Fitting a nanobody to a Kribbella helix surface

A shallow patch of protein with mixed chemistry is awkward to grip. A binder has to cover small hydrophobic groups, accommodate charges, and offer hydrogen bonds to polar atoms that would otherwise be content in water. Our site, on a Y4mF family transcriptional regulator from Kribbella, poses this problem with alanines, a leucine and several polar side chains spread over helices and adjoining loops.

The target sequence, possibly one domain of the protein, is: MEIRSAHDLGAAVRQARARRRLTQEQLAREAGVSREWLIRLERGHARLELQLVLNTLAAAGLTLLVSDDDAATEDPTETAWEEVFSPLTAREPEHRRAVDG

The binder is a 113-residue nanobody, which starts as: QVQLQESGGGLVQPGGSLRLSCAASGTDISYNLMGWYRQAPGKERELVASINYLGGPFYAESVEGRFTISRDNVKNTLYLQMNSLKPEDTAMYYCRDISSNSWGQGTQVTVSS

This is the structural model for those sequences.
């Protein structure tokens, strides 16, 4: 899933919560935040504590992946490089970029 | 690289208390969502308690009021104080760094009936 804004991140949290059939209250409790704080996250409020957002993503079973599109582009004249196989953590499959939903 | 080492399990009588510890290395747990899970024989592993970076705790209904999760950021150690233990609390208890999806090896808690 591609995240371009706080709104996209909030939608991802809501979708992950819905897949687990959790209410906002239940996810908020598991993440140790208020229900009102979680509602603000799901609505895409931009002024939330970043580390608490990351903790809440983890509670929802989500992992942020940052990718550099230049690593996948065809630009051999600029840099001689070879692709490196990198196994990633068990929390997120690495066979796709995070932009695929 | 992340290592979690649990201790403090054992055999205890009903109504007794135990304090579990989880010493972490390879990560600074002060920023992470940390949790205690348990697995009884023949059952799925379940979240018992968690604590976020600001100290916001969660407890499963079955343990609320009896268990207290805490952490010591100086010692990089997570704790679970377990009071008023019941035979139903008998399980292998696991420390987890939920943010990194890292698990400890577990410590056995047995509450004799």
């Amino acid at each position: 899933m591609e995240i371009r804004s706080a709104h996209d991140l909030g939608a991802a949290v809501r979708q992950a919560r819905a897949r687990r059939r959790l209410t906002q209250e239940q996810l908020a409790r598991e993440a140790g935040v208020s229900r009102e704080w979680l509602i603000r996250l799901e609505r895409g409020h931009a002024r939330l504590e970043l580390q608490l957002v990351l903790n809440t993503l983890a509670a929802a079973g989500l992992t942020l992946l940052v990718s550099d599109d230049d690593a996948a582009t065809e630009d051999p004249t600029e840099t001689a490089w070879e692709e490196v196989f990198s196994p990633l953590t068990a929390r997120e499959p690495e066979h796709r970029r995070a932009v695929d939903g | 690289q992340v290592q979690l080492q649990e201790s403090g399990g054992g055999l205890v009588q009903p109504g007794g208390s135990l304090r579990l510890s989880c010493a972490a290395s390879g990560t600074d747990i002060s920023y992470n969502l940390m949790g205690w899970y348990r697995q009884a024989p023949g059952k799925e592993r379940e979240l018992v308690a968690s604590i976020n970076y600001l100290g916001g705790p969660f407890y499963a209904e079955s343990v609320e009021g009896r268990f207290t999760i805490s952490r010591d950021n100086v010692k990089n150690t997570l704790y679970l104080q377990m009071n008023s233990l019941k035979p139903e609390d008998t399980a292998m208890y696991y420390c987890r760094d939920i943010s990194s999806n890292s698990w400890g090896q577990g410590t056995q808690v047995t509450v004799s009936s």

Numbering runs sequentially along each chain, with no antibody scheme. All structures and changes in binding here come from computation, and none from experiment.

At the start, the nanobody's CDR2 loop meets the target's R29 to G32 stretch as well as Q51, L52 and N55. CDR1 reaches target Q51, N55 and A59, and CDR3 touches A58. Every substitution is made in the nanobody, and each mutant is compared with the incumbent, the best design so far.

Problem: What does Y53W, a larger aromatic ring in CDR2, do to binding?

Solution: The mutant is predicted to bind far worse. Y53 rests against target Q51 and L52, and its backbone hydrogen bonds to N55. With tryptophan, the nanobody has no reliable placement on the target. The fused rings may be a poor fit for the space that tyrosine occupies.

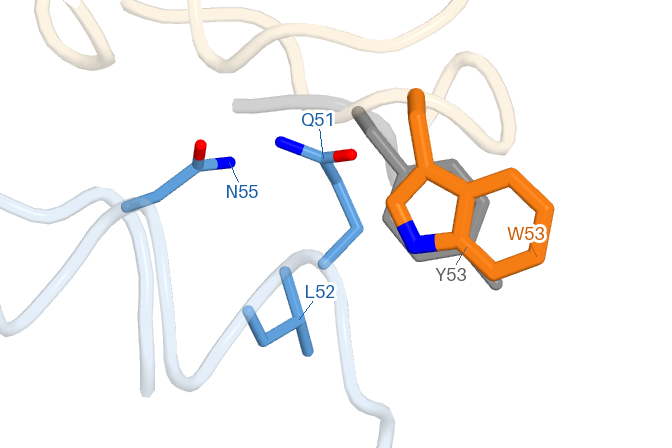
Y53W beside target Q51, L52 and N55, with the old side chain gray, the new one orange and target residues blue, as in all the close-ups. Each close-up shows one of several predicted models, with close polar atoms joined by dashes; the description keeps to bonds found in a majority of the models.

Problem: How does Y53F, which removes only the hydroxyl, compare?

Solution: The modelled interaction gets much weaker, and the docking is again uncertain. Phenylalanine could in principle keep both the ring packing and the backbone bond to target N55, so the contacts do not explain this. The position seems to need tyrosine's particular combination of shape and polarity.

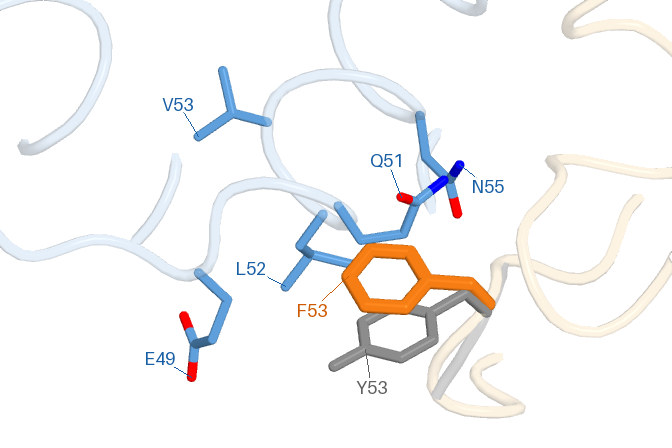
Y53F laid onto the earlier design's pose, near target Q51, L52 and N55.

Problem: Does it matter if I98L swaps one isomer for another in CDR3?

Solution: It does, as predicted binding falls sharply. I98 sits against target A58, whereas the leucine mutant finds no dependable pose. Isoleucine branches closer to the backbone than leucine, which may matter for meeting the alanine or for shaping this short loop.

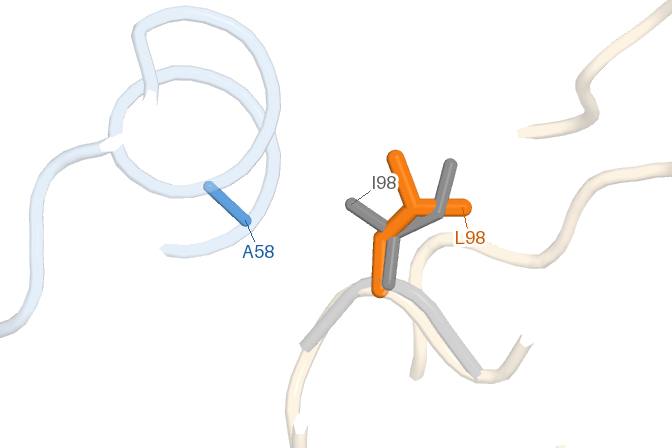
I98L laid onto the earlier design's pose, next to target A58.

Problem: What happens when S100F puts an aromatic ring into CDR3?

Solution: This mutant is expected to bind much worse. S100 has no persistent contact with the target, and phenylalanine leaves the whole arrangement in doubt. With no contact to lose, the cause is unclear, though a bulky ring might disturb the loop.

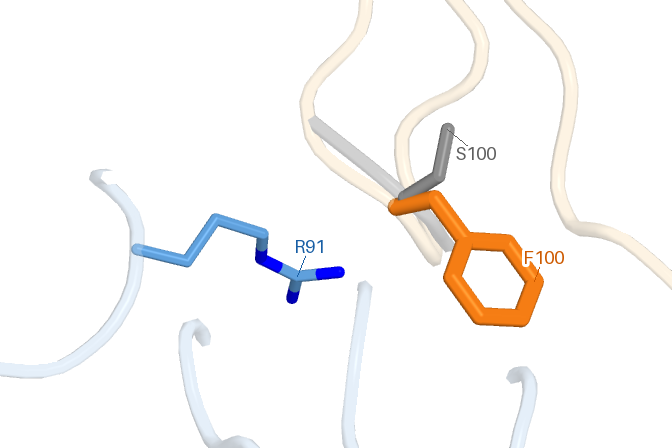
S100F laid onto the earlier design's pose, with target R91.

Problem: And N101L, which trades the neighboring amide for a hydrocarbon?

Solution: The modelled interaction weakens greatly. N101 also lacks a regular partner on the target, yet the leucine version cannot be placed with confidence. The contacts offer no reason, a reminder that a residue without a partner is not necessarily free to change.

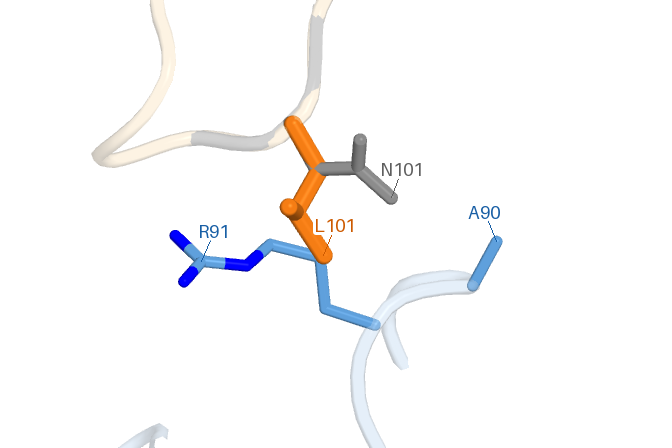
N101L laid onto the earlier design's pose, with target A90 and R91.

Problem: How does N52H, an imidazole in place of a CDR2 amide, fare?

Solution: It is predicted to bind worse. N52 hydrogen bonds to the target backbone at A31 and G32 and lies against L52 and N55. The histidine mutant has no well-defined pose. Backbone carbonyls at the end of a helix often accept bonds from a compact amide, and a ring probably cannot reproduce that geometry.

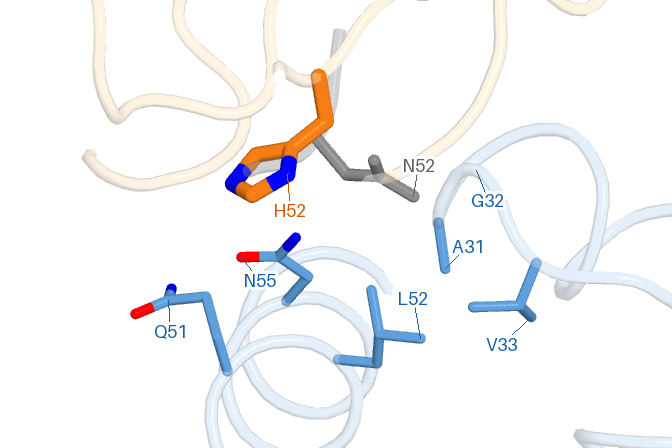
N52H among target A31, G32, L52 and N55.

Problem: What comes of enlarging another CDR2 ring with F58W?

Solution: Computed binding drops steeply. F58 lies along target R29 and E30, whose side chains have hydrocarbon stems suited to a flat ring. With tryptophan, no trustworthy complex emerges, perhaps because the wider ring does not fit there.

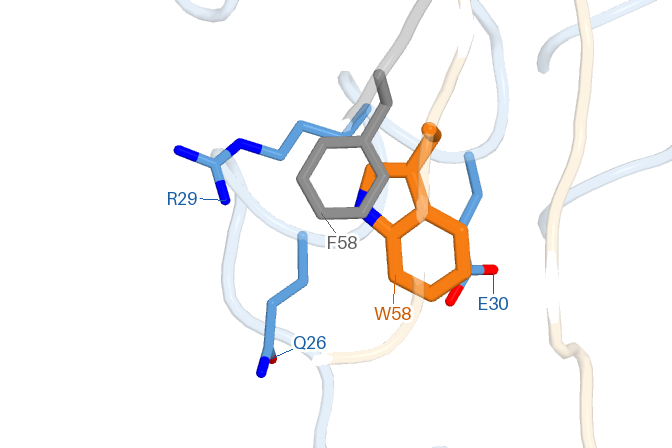
F58W beside target Q26, R29 and E30.

Problem: What if L33R brings a positive charge into CDR1?

Solution: The mutant is predicted to bind far worse. L33 nestles against target N55 and A59, while arginine leaves the binding mode unresolved. A long, charged side chain would likely be costly to bury against an alanine.

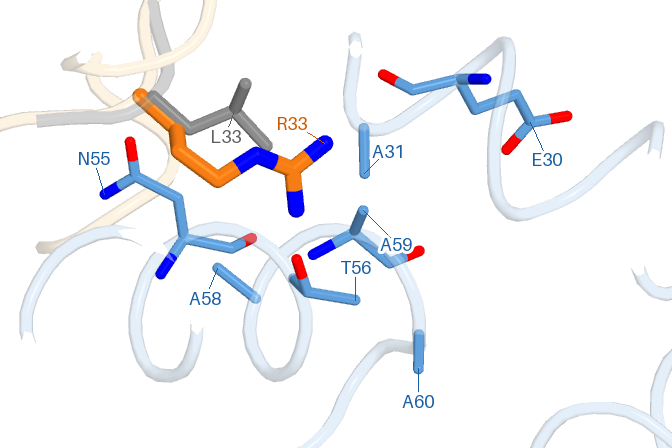
L33R laid onto the earlier design's pose, near target E30, A31, N55 and A59.

Problem: What does F58Y, adding a hydroxyl to the ring, do?

Solution: The modelled interaction gets stronger, and this mutant becomes the incumbent. Y58 lies against target R29 and E30 just as phenylalanine does, so the contacts alone do not account for the gain. Plausibly, tyrosine keeps the single-ring shape that tryptophan lacks while offering a polar tip to polar surroundings.

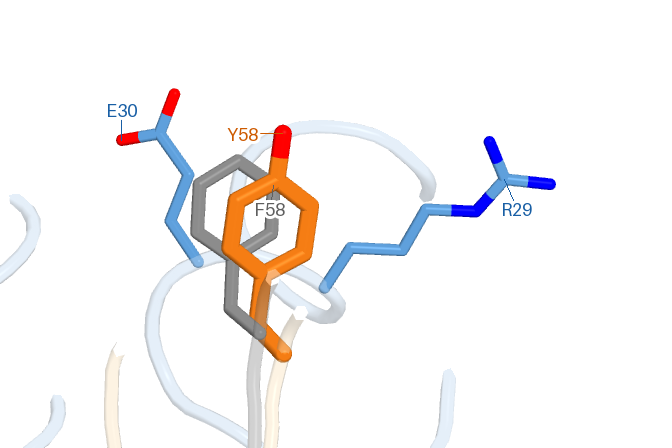
F58Y beside target R29 and E30.

Problem: With Y58 in place, how does Y53W behave?

Solution: It is predicted to bind much worse than the new incumbent. Tyrosine's packing against target Q51 and L52 and its backbone bond to N55 again give way to an uncertain pose. The substitution at 58 evidently does not make tryptophan acceptable here.

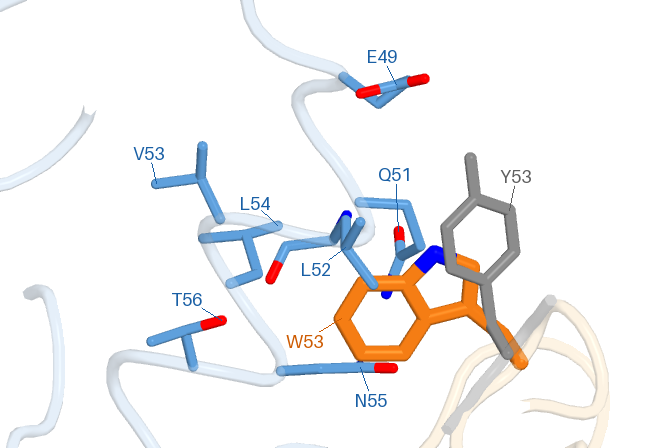
Y53W laid onto the earlier design's pose, near target Q51, L52 and N55.

Problem: What follows from S50P, a proline at the start of CDR2?

Solution: The mutant is predicted to bind better, so P50 is carried forward. Serine's hydrogen bond to the backbone of target E30 is replaced by proline packing against that residue. Elsewhere, nanobody L33 gains contact with A31, framework Y37 hydrogen bonds to E30, and Y58 exchanges its contact with E30 for one with G32. A small resettling of the interface seems to more than repay the lost bond.

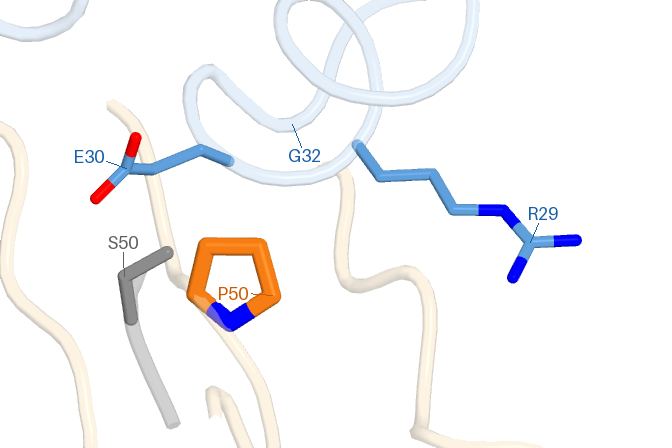
S50P with target R29, E30 and G32.

Problem: How does N52D, turning the amide into a carboxylate, affect things?

Solution: The modelled interaction becomes far weaker. In the incumbent, N52 bonds to the backbone of target A31 and G32 and touches L52. The aspartate mutant has no settled placement. Aspartate is nearly the same shape, but it is charged and normally cannot donate a hydrogen bond. Together with the histidine result, this suggests a need for a small, neutral donor.

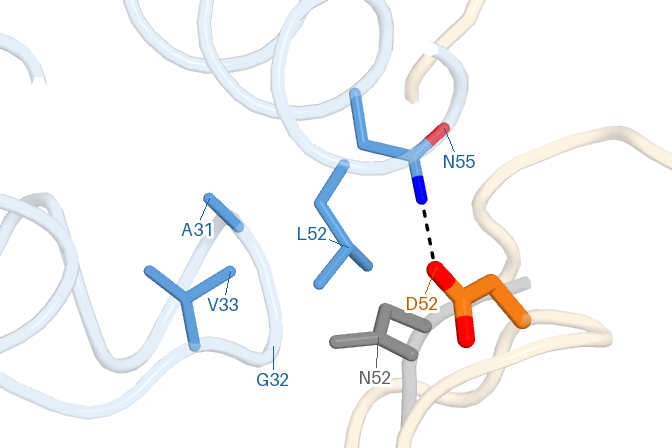
N52D among target A31, G32, L52 and N55.

Problem: What about L33H, a polar ring in CDR1?

Solution: Predicted binding is much worse. L33 now touches target A31 as well as N55 and A59, and histidine yields no credible pose. Two alanine methyl groups presumably suit leucine better than a ring whose nitrogens need partners.

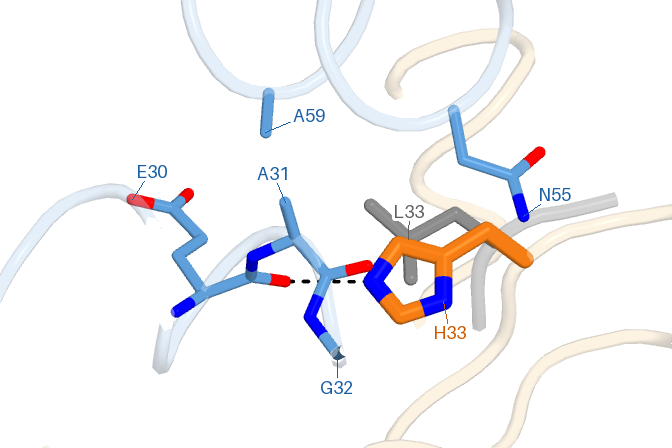
L33H near target A31, N55 and A59.

Problem: What is the effect of P57A, which removes a proline from CDR2?

Solution: This mutant is expected to bind better and takes over as incumbent. P57 has no lasting target contact, and A57 only grazes G32. Meanwhile, the nanobody loses Y37's bond to E30, L54's packing against L52, and a bond from Y58 to the backbone of S34. The contacts therefore do not explain the gain, although a freer backbone may let the loop sit more comfortably.

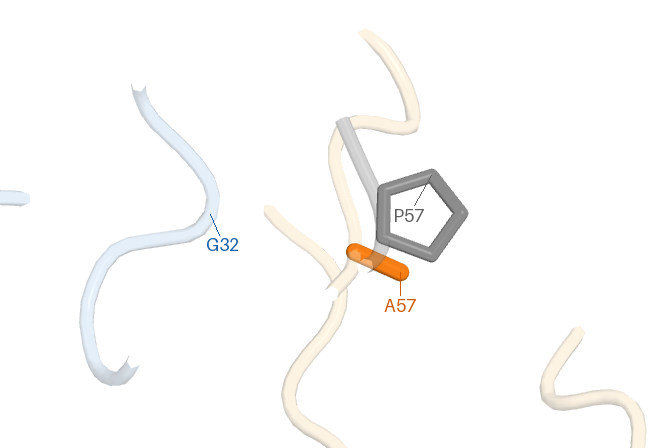
P57A next to target G32.

Problem: How does I98K, a charged side chain in CDR3, perform?

Solution: The modelled interaction gets much weaker. Lysine keeps isoleucine's contact with target A58 and adds A59. Nanobody Y53 also gains packing against L52, and Y58 a bond to the backbone of V33. However, the lysine's positive charge lands close to target R20, and repulsion may outweigh those additions. Since neutral leucine also fares badly here, isoleucine's shape probably matters too.

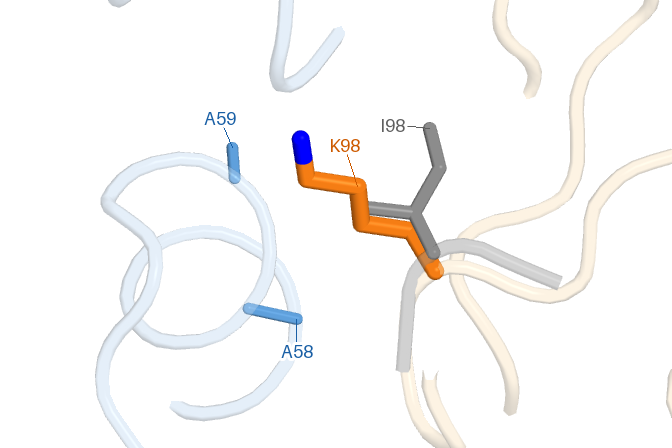
I98K beside target A58 and A59.

Problem: What if L33S makes this CDR1 side chain small and polar?

Solution: It is predicted to bind far worse. Leucine spans target A31, N55 and A59, whereas the serine mutant has no convincing docked position. Serine is probably too short and too polar to cover that surface. Arginine, histidine and serine all point to a preference for a medium-sized hydrophobic group.

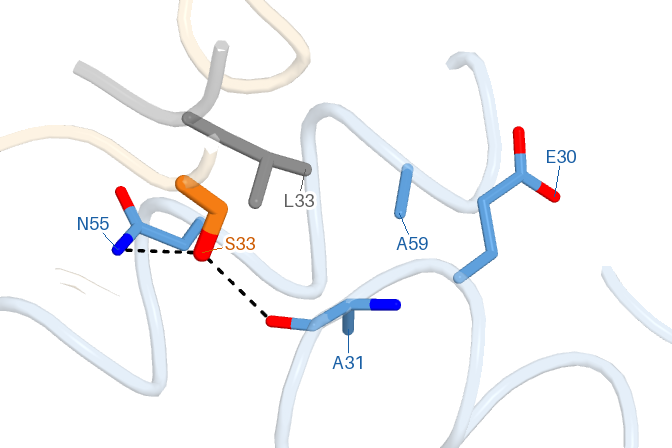
L33S near target A31, N55 and A59.

Problem: What does S99L, a larger hydrophobic residue in CDR3, bring?

Solution: Expected binding declines sharply. S99 only brushes target N55 and A58, and with leucine the pose becomes unreliable. The gap may have room for little more than serine.

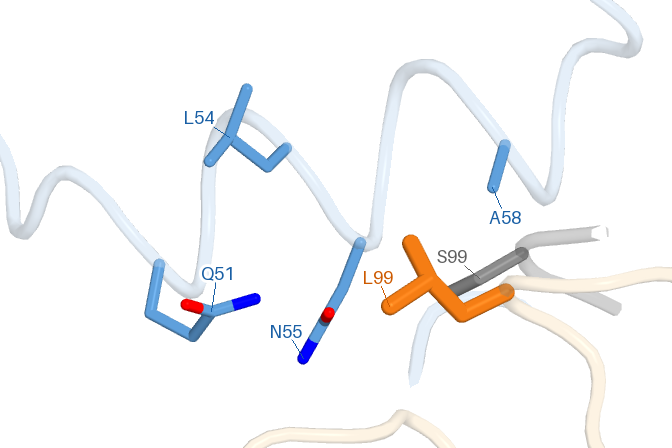
S99L near target Q51, L54, N55 and A58.

Problem: What happens when L54G removes a CDR2 side chain altogether?

Solution: The modelled interaction strengthens, making this mutant the incumbent. Nanobody L54 makes only glancing contact with target E49 and L52, so there is little to lose. Glycine stays just within reach of L52, and neighboring Y53 gains packing against E49. Less bulk or a more flexible turn may let that tyrosine settle.

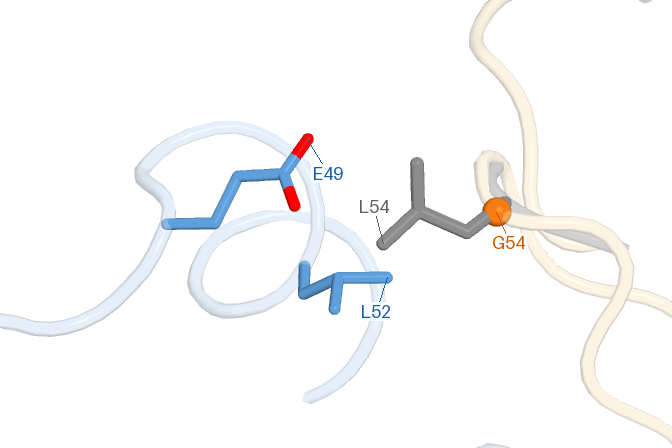
L54G with target E49 and L52.

Problem: How does L33S fare once G54 is present?

Solution: The mutant is predicted to bind far worse, and the incumbent stays. Leucine's contacts with target A31, N55 and A59 are again replaced by an ill-defined pose. The altered CDR2 apparently does not relieve the need for hydrophobic bulk at 33.

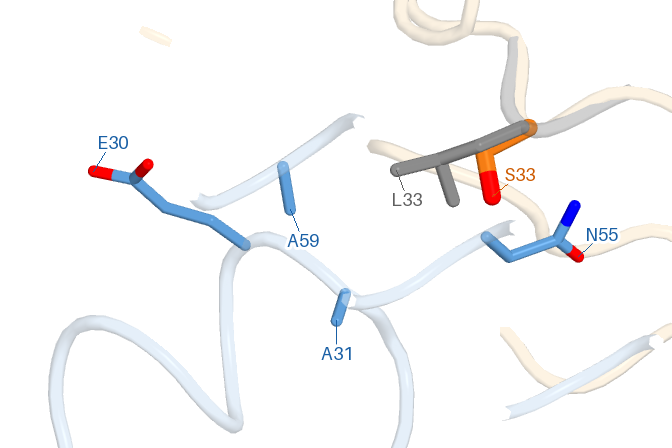
L33S laid onto the earlier design's pose, near target A31, N55 and A59.

The best design overall carries F58Y, S50P, P57A and L54G, all in CDR2. It is predicted to bind far better than the starting nanobody, and its interface is modelled with confidence.

Its sequence is: QVQLQESGGGLVQPGGSLRLSCAASGTDISYNLMGWYRQAPGKERELVAPINYGGGAYYAESVEGRFTISRDNVKNTLYLQMNSLKPEDTAMYYCRDISSNSWGQGTQVTVSS

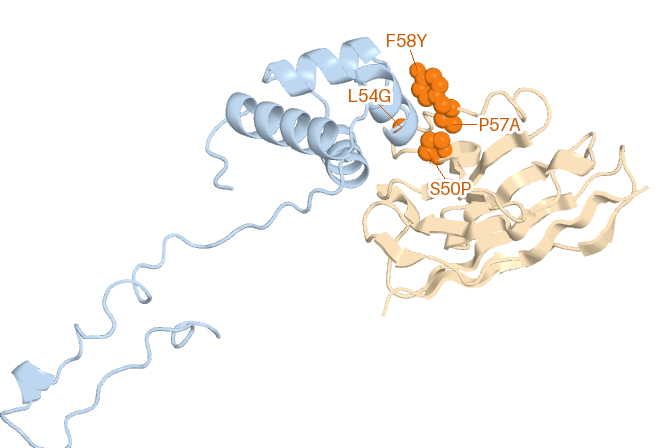
The whole final complex, with the target pale blue, the binder pale orange and the side chains that differ from the start as orange spheres.

So what does this target want? The predictions favor a binder with leucine at 33 to cover target A31, N55 and A59, and isoleucine at 98 against A58. They favor asparagine at 52, bonding to the target backbone at A31 and G32, and tyrosines at 53 and 58, the first against target E49 and Q51 and the second against R29 and G32. The backbones of binder Y31 and Y53 bond to target N55, with Y31 also engaging Q51. Binder P50 and framework L47 rest against target E30, while glycine at 54 and alanine at 57 do better than the residues they replace despite making little contact.

The predictions disfavor tryptophan at 53 or 58, phenylalanine at 53, histidine or aspartate at 52, and polar or charged side chains at 33. In CDR3, they argue against leucine at 98, a positive charge there near target R20, and large hydrophobic replacements at 99 to 101. Overall, they favor keeping the closely fitted central residues and making modest adjustments to the CDR2 loop around them.